Mutational analysis of a minibinder for a Corynebacterium Rieske domain-containing protein

Target sequence: MTHLVLIAAVDELSPGTIRVFPREDTGLGAPLALVRDLNGEFHAVEDSCPHVGASFGRGVVHPDAVIECPLHHGLWCLRSGDAVRYPARTPAKIRRVEVREGGVWVSAGG

Starting binder sequence: GIRAIRADENFGMFYDEKKETLYFVEDGKVHPQKNQSKEILKYSLDNPKVDEKYLEYYIKILLEYLKQQ

Computed backbone of the complex, before any changes:
Amino acid sequence: MTHLVLIAAVDELSPGTIRVFPREDTGLGAPLALVRDLNGEFHAVEDSCPHVGASFGRGVVHPDAVIECPLHHGLWCLRSGDAVRYPARTPAKIRRVEVREGGVWVSAGG
Amino acid sequence: GIRAIRADENFGMFYDEKKETLYFVEDGKVHPQKNQSKEILKYSLDNPKVDEKYLEYYIKILLEYLKQQ
């Protein structure tokens, strides 16, 4: 079953920024990194780098919806979760995002 | 030349423009990678995050690796 949870207002994030939501704040069963990419589009990824579990929160947003983990600098695609650059190997856990009437909604249960 | 892209307590990353190769230095070992997105590479080169405190350490490891190639 897929439910959408309102996570943020669109104007809470500037392009190229990351906002982390702890598990208890989202109701999603996992911590979440909400990312606004360089083109202004929103993406959501479980906030645990697949390499060693670090938060993406202090990471870098790259072109083409790619996120860099701050600890070992692996890159993951925010659309598919695919690993893009070493040491990334295991896919990141992407969640579906919808933007409606100024709100950013993220799928629960994956 | 070789350009530093990342250097901190955990990780070093360098790009050799002539060989078009990224070098990742982690745990005293070097991992080369030749294939990367040109757009992401350009962004990485334009936005380096290098702590000079760690740079000499990673350069020594990289140079030793390159001697053996």

All structures and binding outcomes described here were computed, not measured.

(1) L55I with L63E was flagged as a possible affinity gain over the starting design. The model now placed the binder confidently, which it previously had not. Neither residue, both in binder helix 2, made steady target contact, so any benefit was presumably indirect. This variant became the working design.

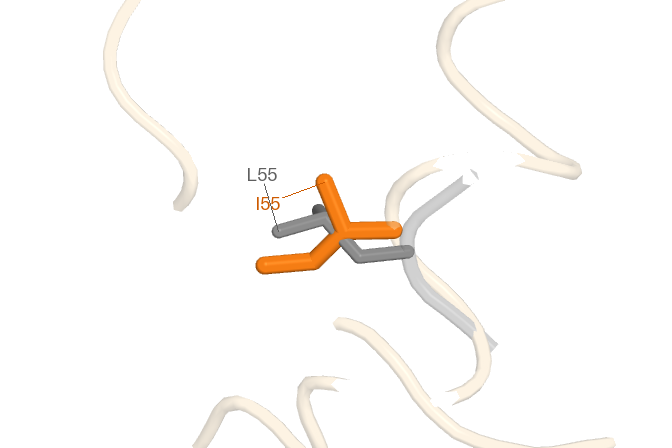
Binder mutation L55I, with no target residue near enough to draw; close-ups show old side chains in gray, new ones in orange and target residues in blue. Each close-up shows one of several predicted models, with close polar atoms joined by dashes; the description keeps to bonds found in a majority of the models.

(2) Evaluation of R6Q, F24Y and E26K together suggested much poorer binding, with no reliable pose. In binder strand 1, R6 had formed a salt bridge with target E68 and packed against target H73. In strand 3, F24 had rested on target R85 and Y86, and E26 had hydrogen-bonded to that tyrosine. Removing one charge and reversing another may have disrupted the polar pairings, but the effects were not separable.

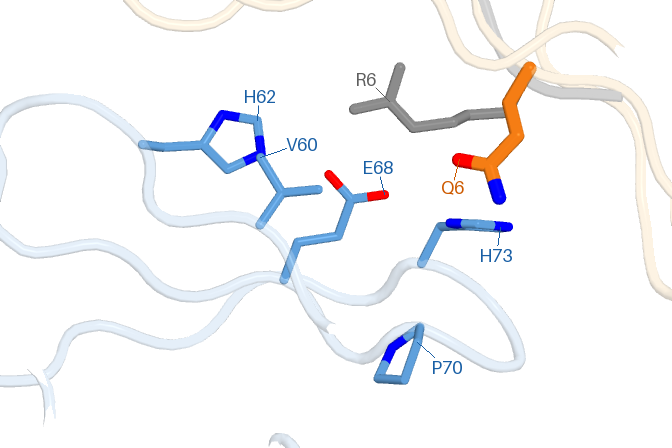
R6Q, overlaid on the earlier pose, near target H62, E68 and H73.

(3) When F24R and I40L were modeled, the complex was strongly destabilized and its arrangement became uncertain. Arginine replaced the ring lying against target R85 and Y86, possibly introducing charge repulsion. Leucine reshaped the helix 1 side chain that had touched target V66. Either could have been responsible.

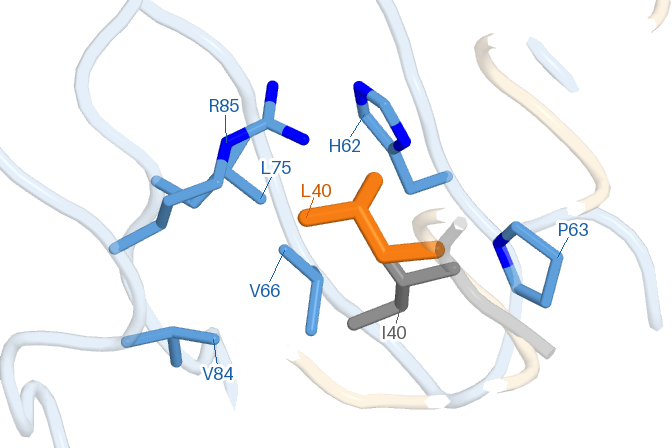
I40L, overlaid on the earlier pose, near target H62, V66 and L75.

(4) The combination F24I, E26Q and Q33S was marked as a possible affinity loss and could not be docked with confidence. All three binder positions had bordered target Y86, although Q33, in strand 4, only grazed it and target R85. Losing the flat ring of F24 or the charged hydrogen-bond acceptor of E26 may have loosened this patch.

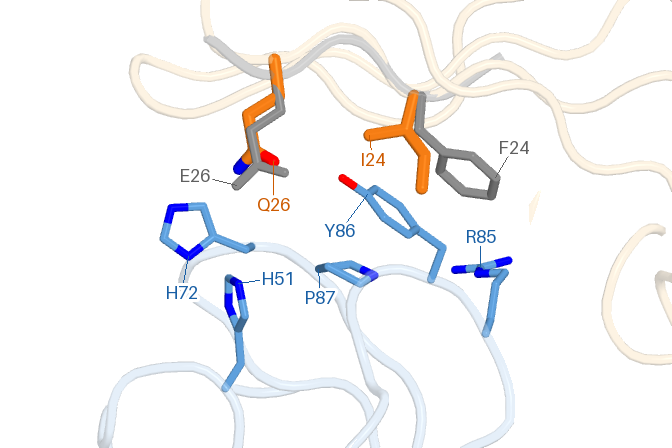
E26Q and F24I, overlaid on the earlier pose, near target H51, R85 and Y86.

(5) The prediction for I40Y alone suggested far weaker binding. Isoleucine had packed against target V66, whereas the tyrosine variant had no dependable placement. The larger ring may not have fitted the way this working design sat on the target.

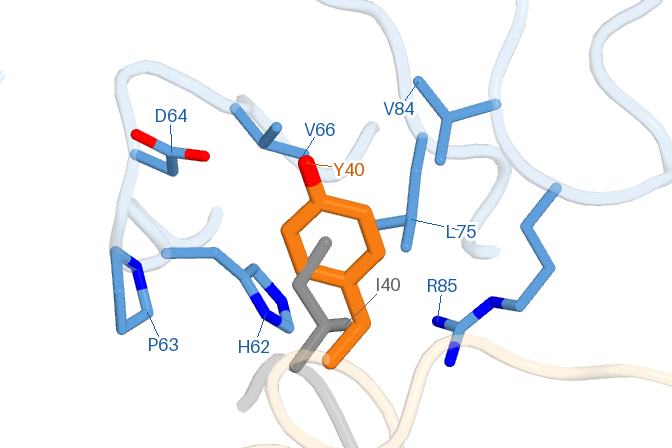
I40Y near target H62, V66, L75 and R85.

(6) With R6K, the modeled complex was greatly destabilized, leaving no trustworthy pose. Lysine kept the positive charge, so charge alone appeared insufficient. Arginine's flat guanidinium group may have been better able to pair with target E68 while lying against target H73.

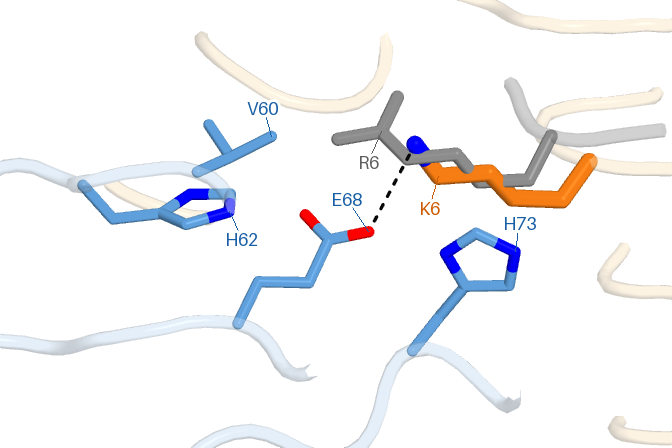
R6K near target V60, H62, E68 and H73.

(7) Q33L was flagged for a possible drop in affinity. Glutamine had only brushed target R85 and Y86, yet with leucine the binding mode was unresolved. A polar side chain may suit this edge better, though so faint a contact explained little.

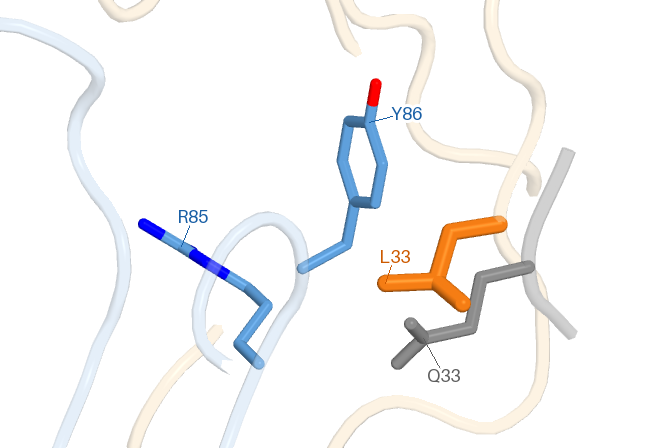
Q33L near target R85 and Y86.

(8) Assessment of N10D, H31Y and Q33I pointed to much weaker predicted binding, without a settled pose. Binder loop residue N10 had only skimmed target L71 and H72, and Q33 was similarly peripheral. H31, in strand 4, had both packed against and hydrogen-bonded to target Y86, making it a plausible but unproven source of the loss.

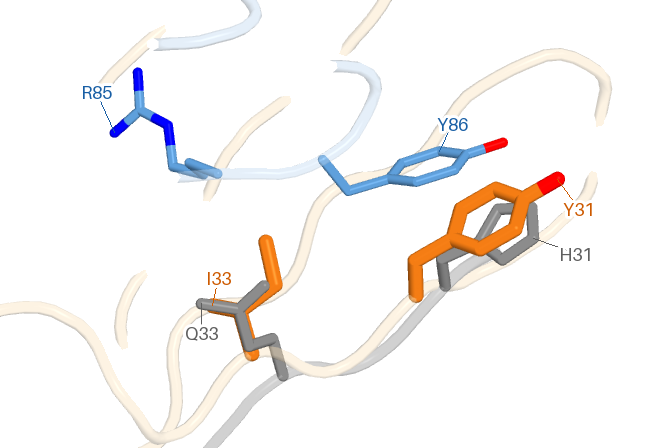
Q33I and H31Y near target R85 and Y86.

(9) When M13I, E26N and S44H were modeled, the complex was severely destabilized and no placement was convincing. M13, in binder strand 2, had packed against target R85, to which S44 in helix 1 had hydrogen-bonded. Branching at position 13, added bulk at 44, or a shorter reach from 26 to target Y86 could each have contributed. The working design was still variant 1.

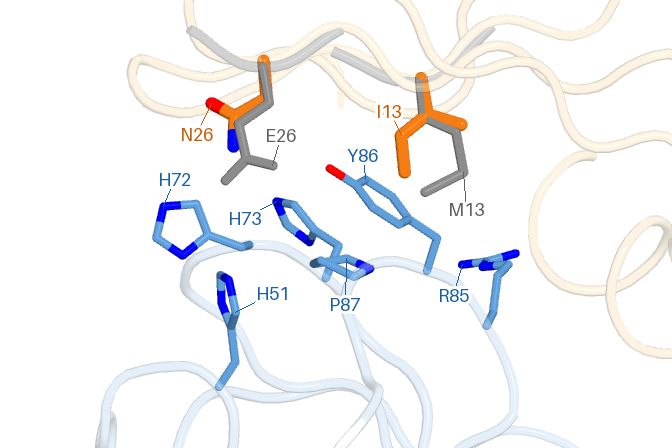
E26N and M13I, overlaid on the earlier pose, near target H51, H73, R85 and Y86.

(10) A4S, R6Y and I40Y together registered as a possible affinity gain, and the binder shifted on the target. Position 4, in strand 1, made no steady contact before or after. Y6 gave up arginine's contacts with target E68 and H73 and packed against target H72. Y40 retained target V66, added target H62 and L75, and formed a backbone hydrogen bond with target R85.

Elsewhere, binder F11 moved from target H73 to H51, binder E26 gained a hydrogen bond to target H51, and binder Q33 settled against target R85. Binder D8 lost its hydrogen bond to target H73, and binder M13 left target R85. Since I40Y alone had fared badly, its ring probably needed the shifted pose, perhaps permitted by releasing the R6 salt bridge. All three mutations were carried forward.

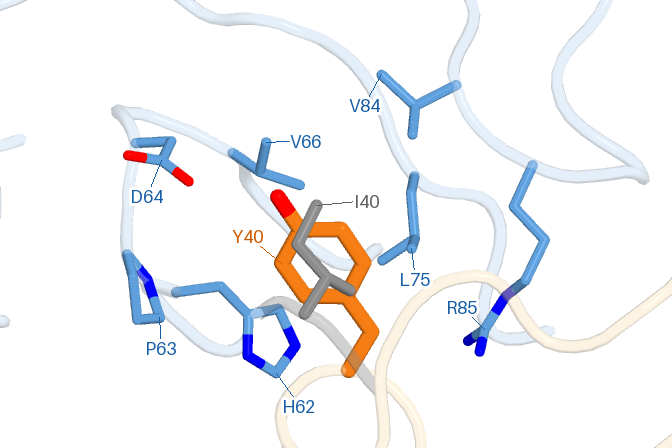
I40Y near target H62, V66, L75 and R85.

(11) The calculation for E20D suggested much better binding. Neither glutamate nor the shorter aspartate at this strand 3 position touched the target steadily. Binder Q33 gained packing against target Y86, but the contacts did not account for so large a change. E20D was added to the working design.

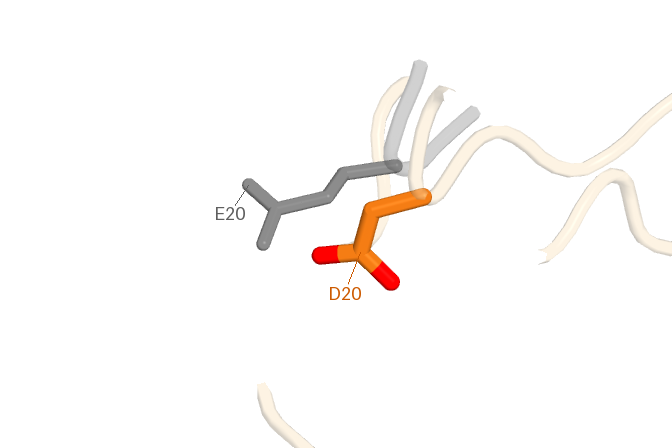
E20D, with no target residue near enough to draw.

(12) Modeling Q33M with L41W strongly destabilized the complex, and the pose became uncertain. Methionine removed the amide that had lain against target Y86. L41 had no steady target contact, so a bulky tryptophan there may instead have disturbed the packing of binder helix 1.

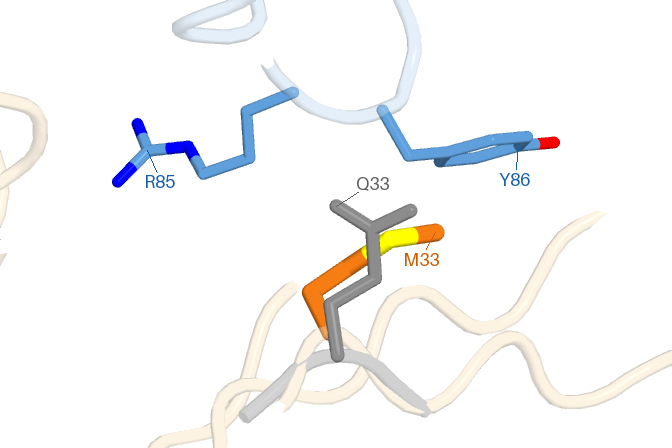
Q33M, overlaid on the earlier pose, near target R85 and Y86.

(13) M13W, Y40E and Y43D were flagged as a possible large affinity loss, with no reliable docking. M13 had by now packed against target H73. In helix 1, Y40 had covered target H62, V66 and L75, and Y43 had covered target V60, E68 and H73. Replacing both rings with acids probably sacrificed this packing and brought negative charge near target E68, although the tryptophan may also have been too large.

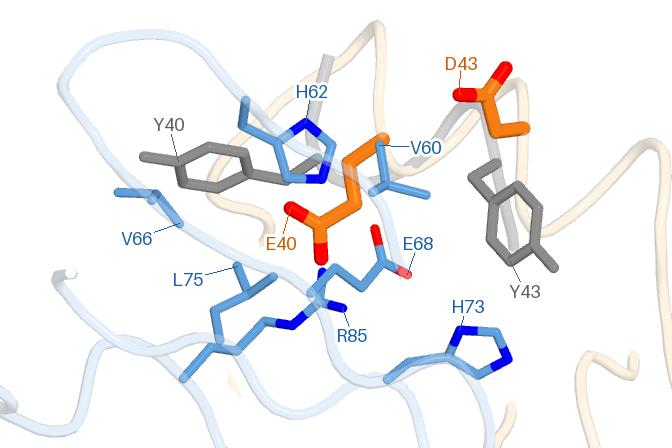
Y40E and Y43D, overlaid on the earlier pose, near target V60, H62, V66, E68 and L75.

(14) The result for E26L with L41I suggested far poorer binding, and the binder's position was unresolved. Leucine could not supply the hydrogen bonds that E26 had made to target H51 and Y86. This seemed the likelier cause, as L41 lacked steady target contact, but position 26 was never changed alone.

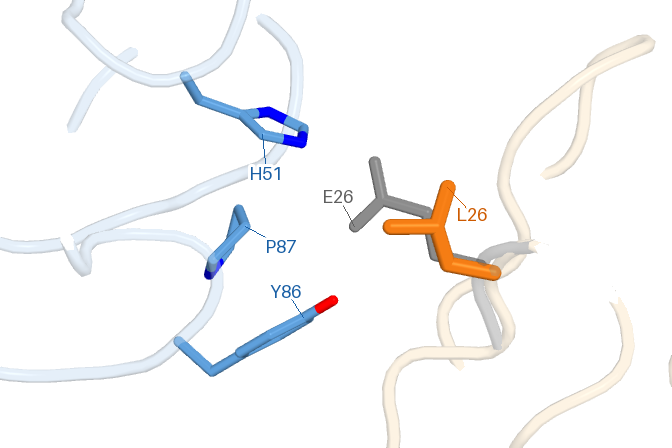
E26L, overlaid on the earlier pose, near target H51, Y86 and P87.

(15) When H31Y was modeled alone, the complex was greatly destabilized. Tyrosine still packed against target Y86 but lost histidine's hydrogen bond to it. Binder S44 exchanged its packing on target H73 for hydrogen bonds to target E68 and H73, which evidently did not compensate. Histidine's smaller ring and hydrogen-bonding nitrogens appeared better matched to this site.

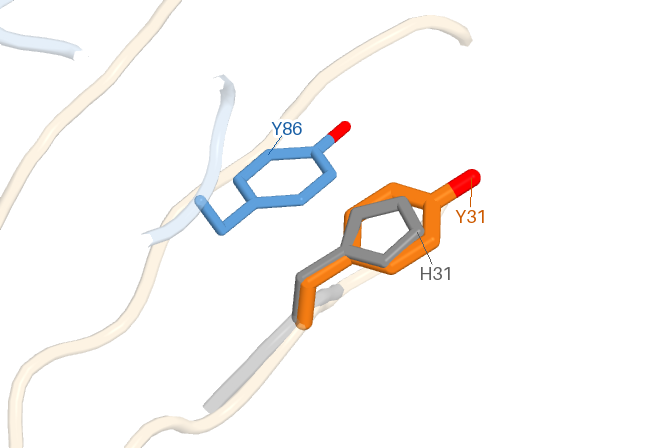
H31Y near target Y86.

(16) Y6M was marked as a possible loss of affinity. Tyrosine had packed against target L71 and H72, whereas methionine reached target H72 and H73. Binder D8 gained a hydrogen bond to target H72, binder Q36 gained one to the backbone of target V84, and binder F11 met target Y86, while binder F24 left target P87. The broad ring may have seated the binder better than a flexible chain, despite these added contacts.

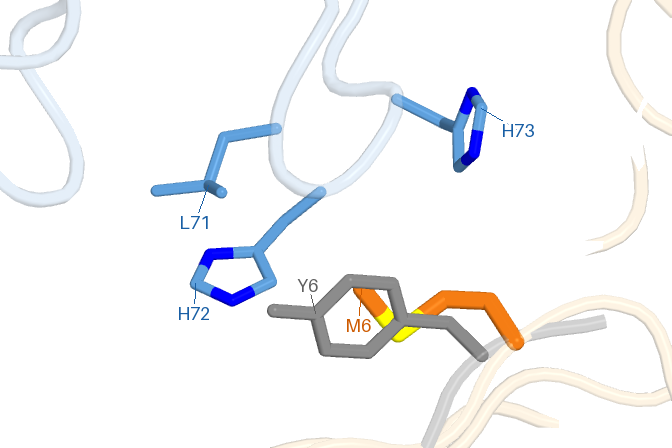
Y6M near target L71, H72 and H73.

The best design overall was variant 11, carrying A4S, R6Y, E20D, I40Y, L55I and L63E. It had a confidently modeled interface and was predicted to bind far better than the starting design.

Final binder sequence: GIRSIYADENFGMFYDEKKDTLYFVEDGKVHPQKNQSKEYLKYSLDNPKVDEKYIEYYIKILEEYLKQQ

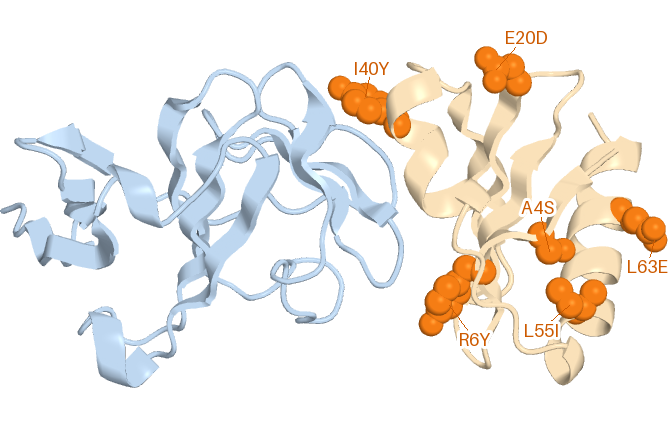
The final complex, with the target in pale blue, the binder in pale orange and side chains that differ from the start as orange spheres.

The predictions favored broad aromatic packing against this target. From binder helix 1, Y40 covered target H62, V66 and L75, and Y43 covered target V60, E68 and H73. From the binder's sheet, Y6 met target L71 and H72, F11 met target H51, H72 and P87, and F24 met target Y86 and P87. Binder M13 and S44 added packing on target H73, binder L22 on target R85, and binder E39 on target P63.

Around target Y86, the predictions favored precisely placed polar groups: binder E26 bridging it to target H51, binder H31 both packing and hydrogen-bonding, and binder Q33 alongside. They disfavored tyrosine at binder position 31, leucine at 33 and methionine at 6. Acids at 40 and 43 and all replacements of F24 or E26 also fared poorly, though only in combinations. Positions 6 and 40 were best treated together, since tyrosine at 40 was favored only alongside R6Y and A4S. Positions without steady target contact also merited attention, with aspartate favored at 20 and the pair I55 and E63 in helix 2.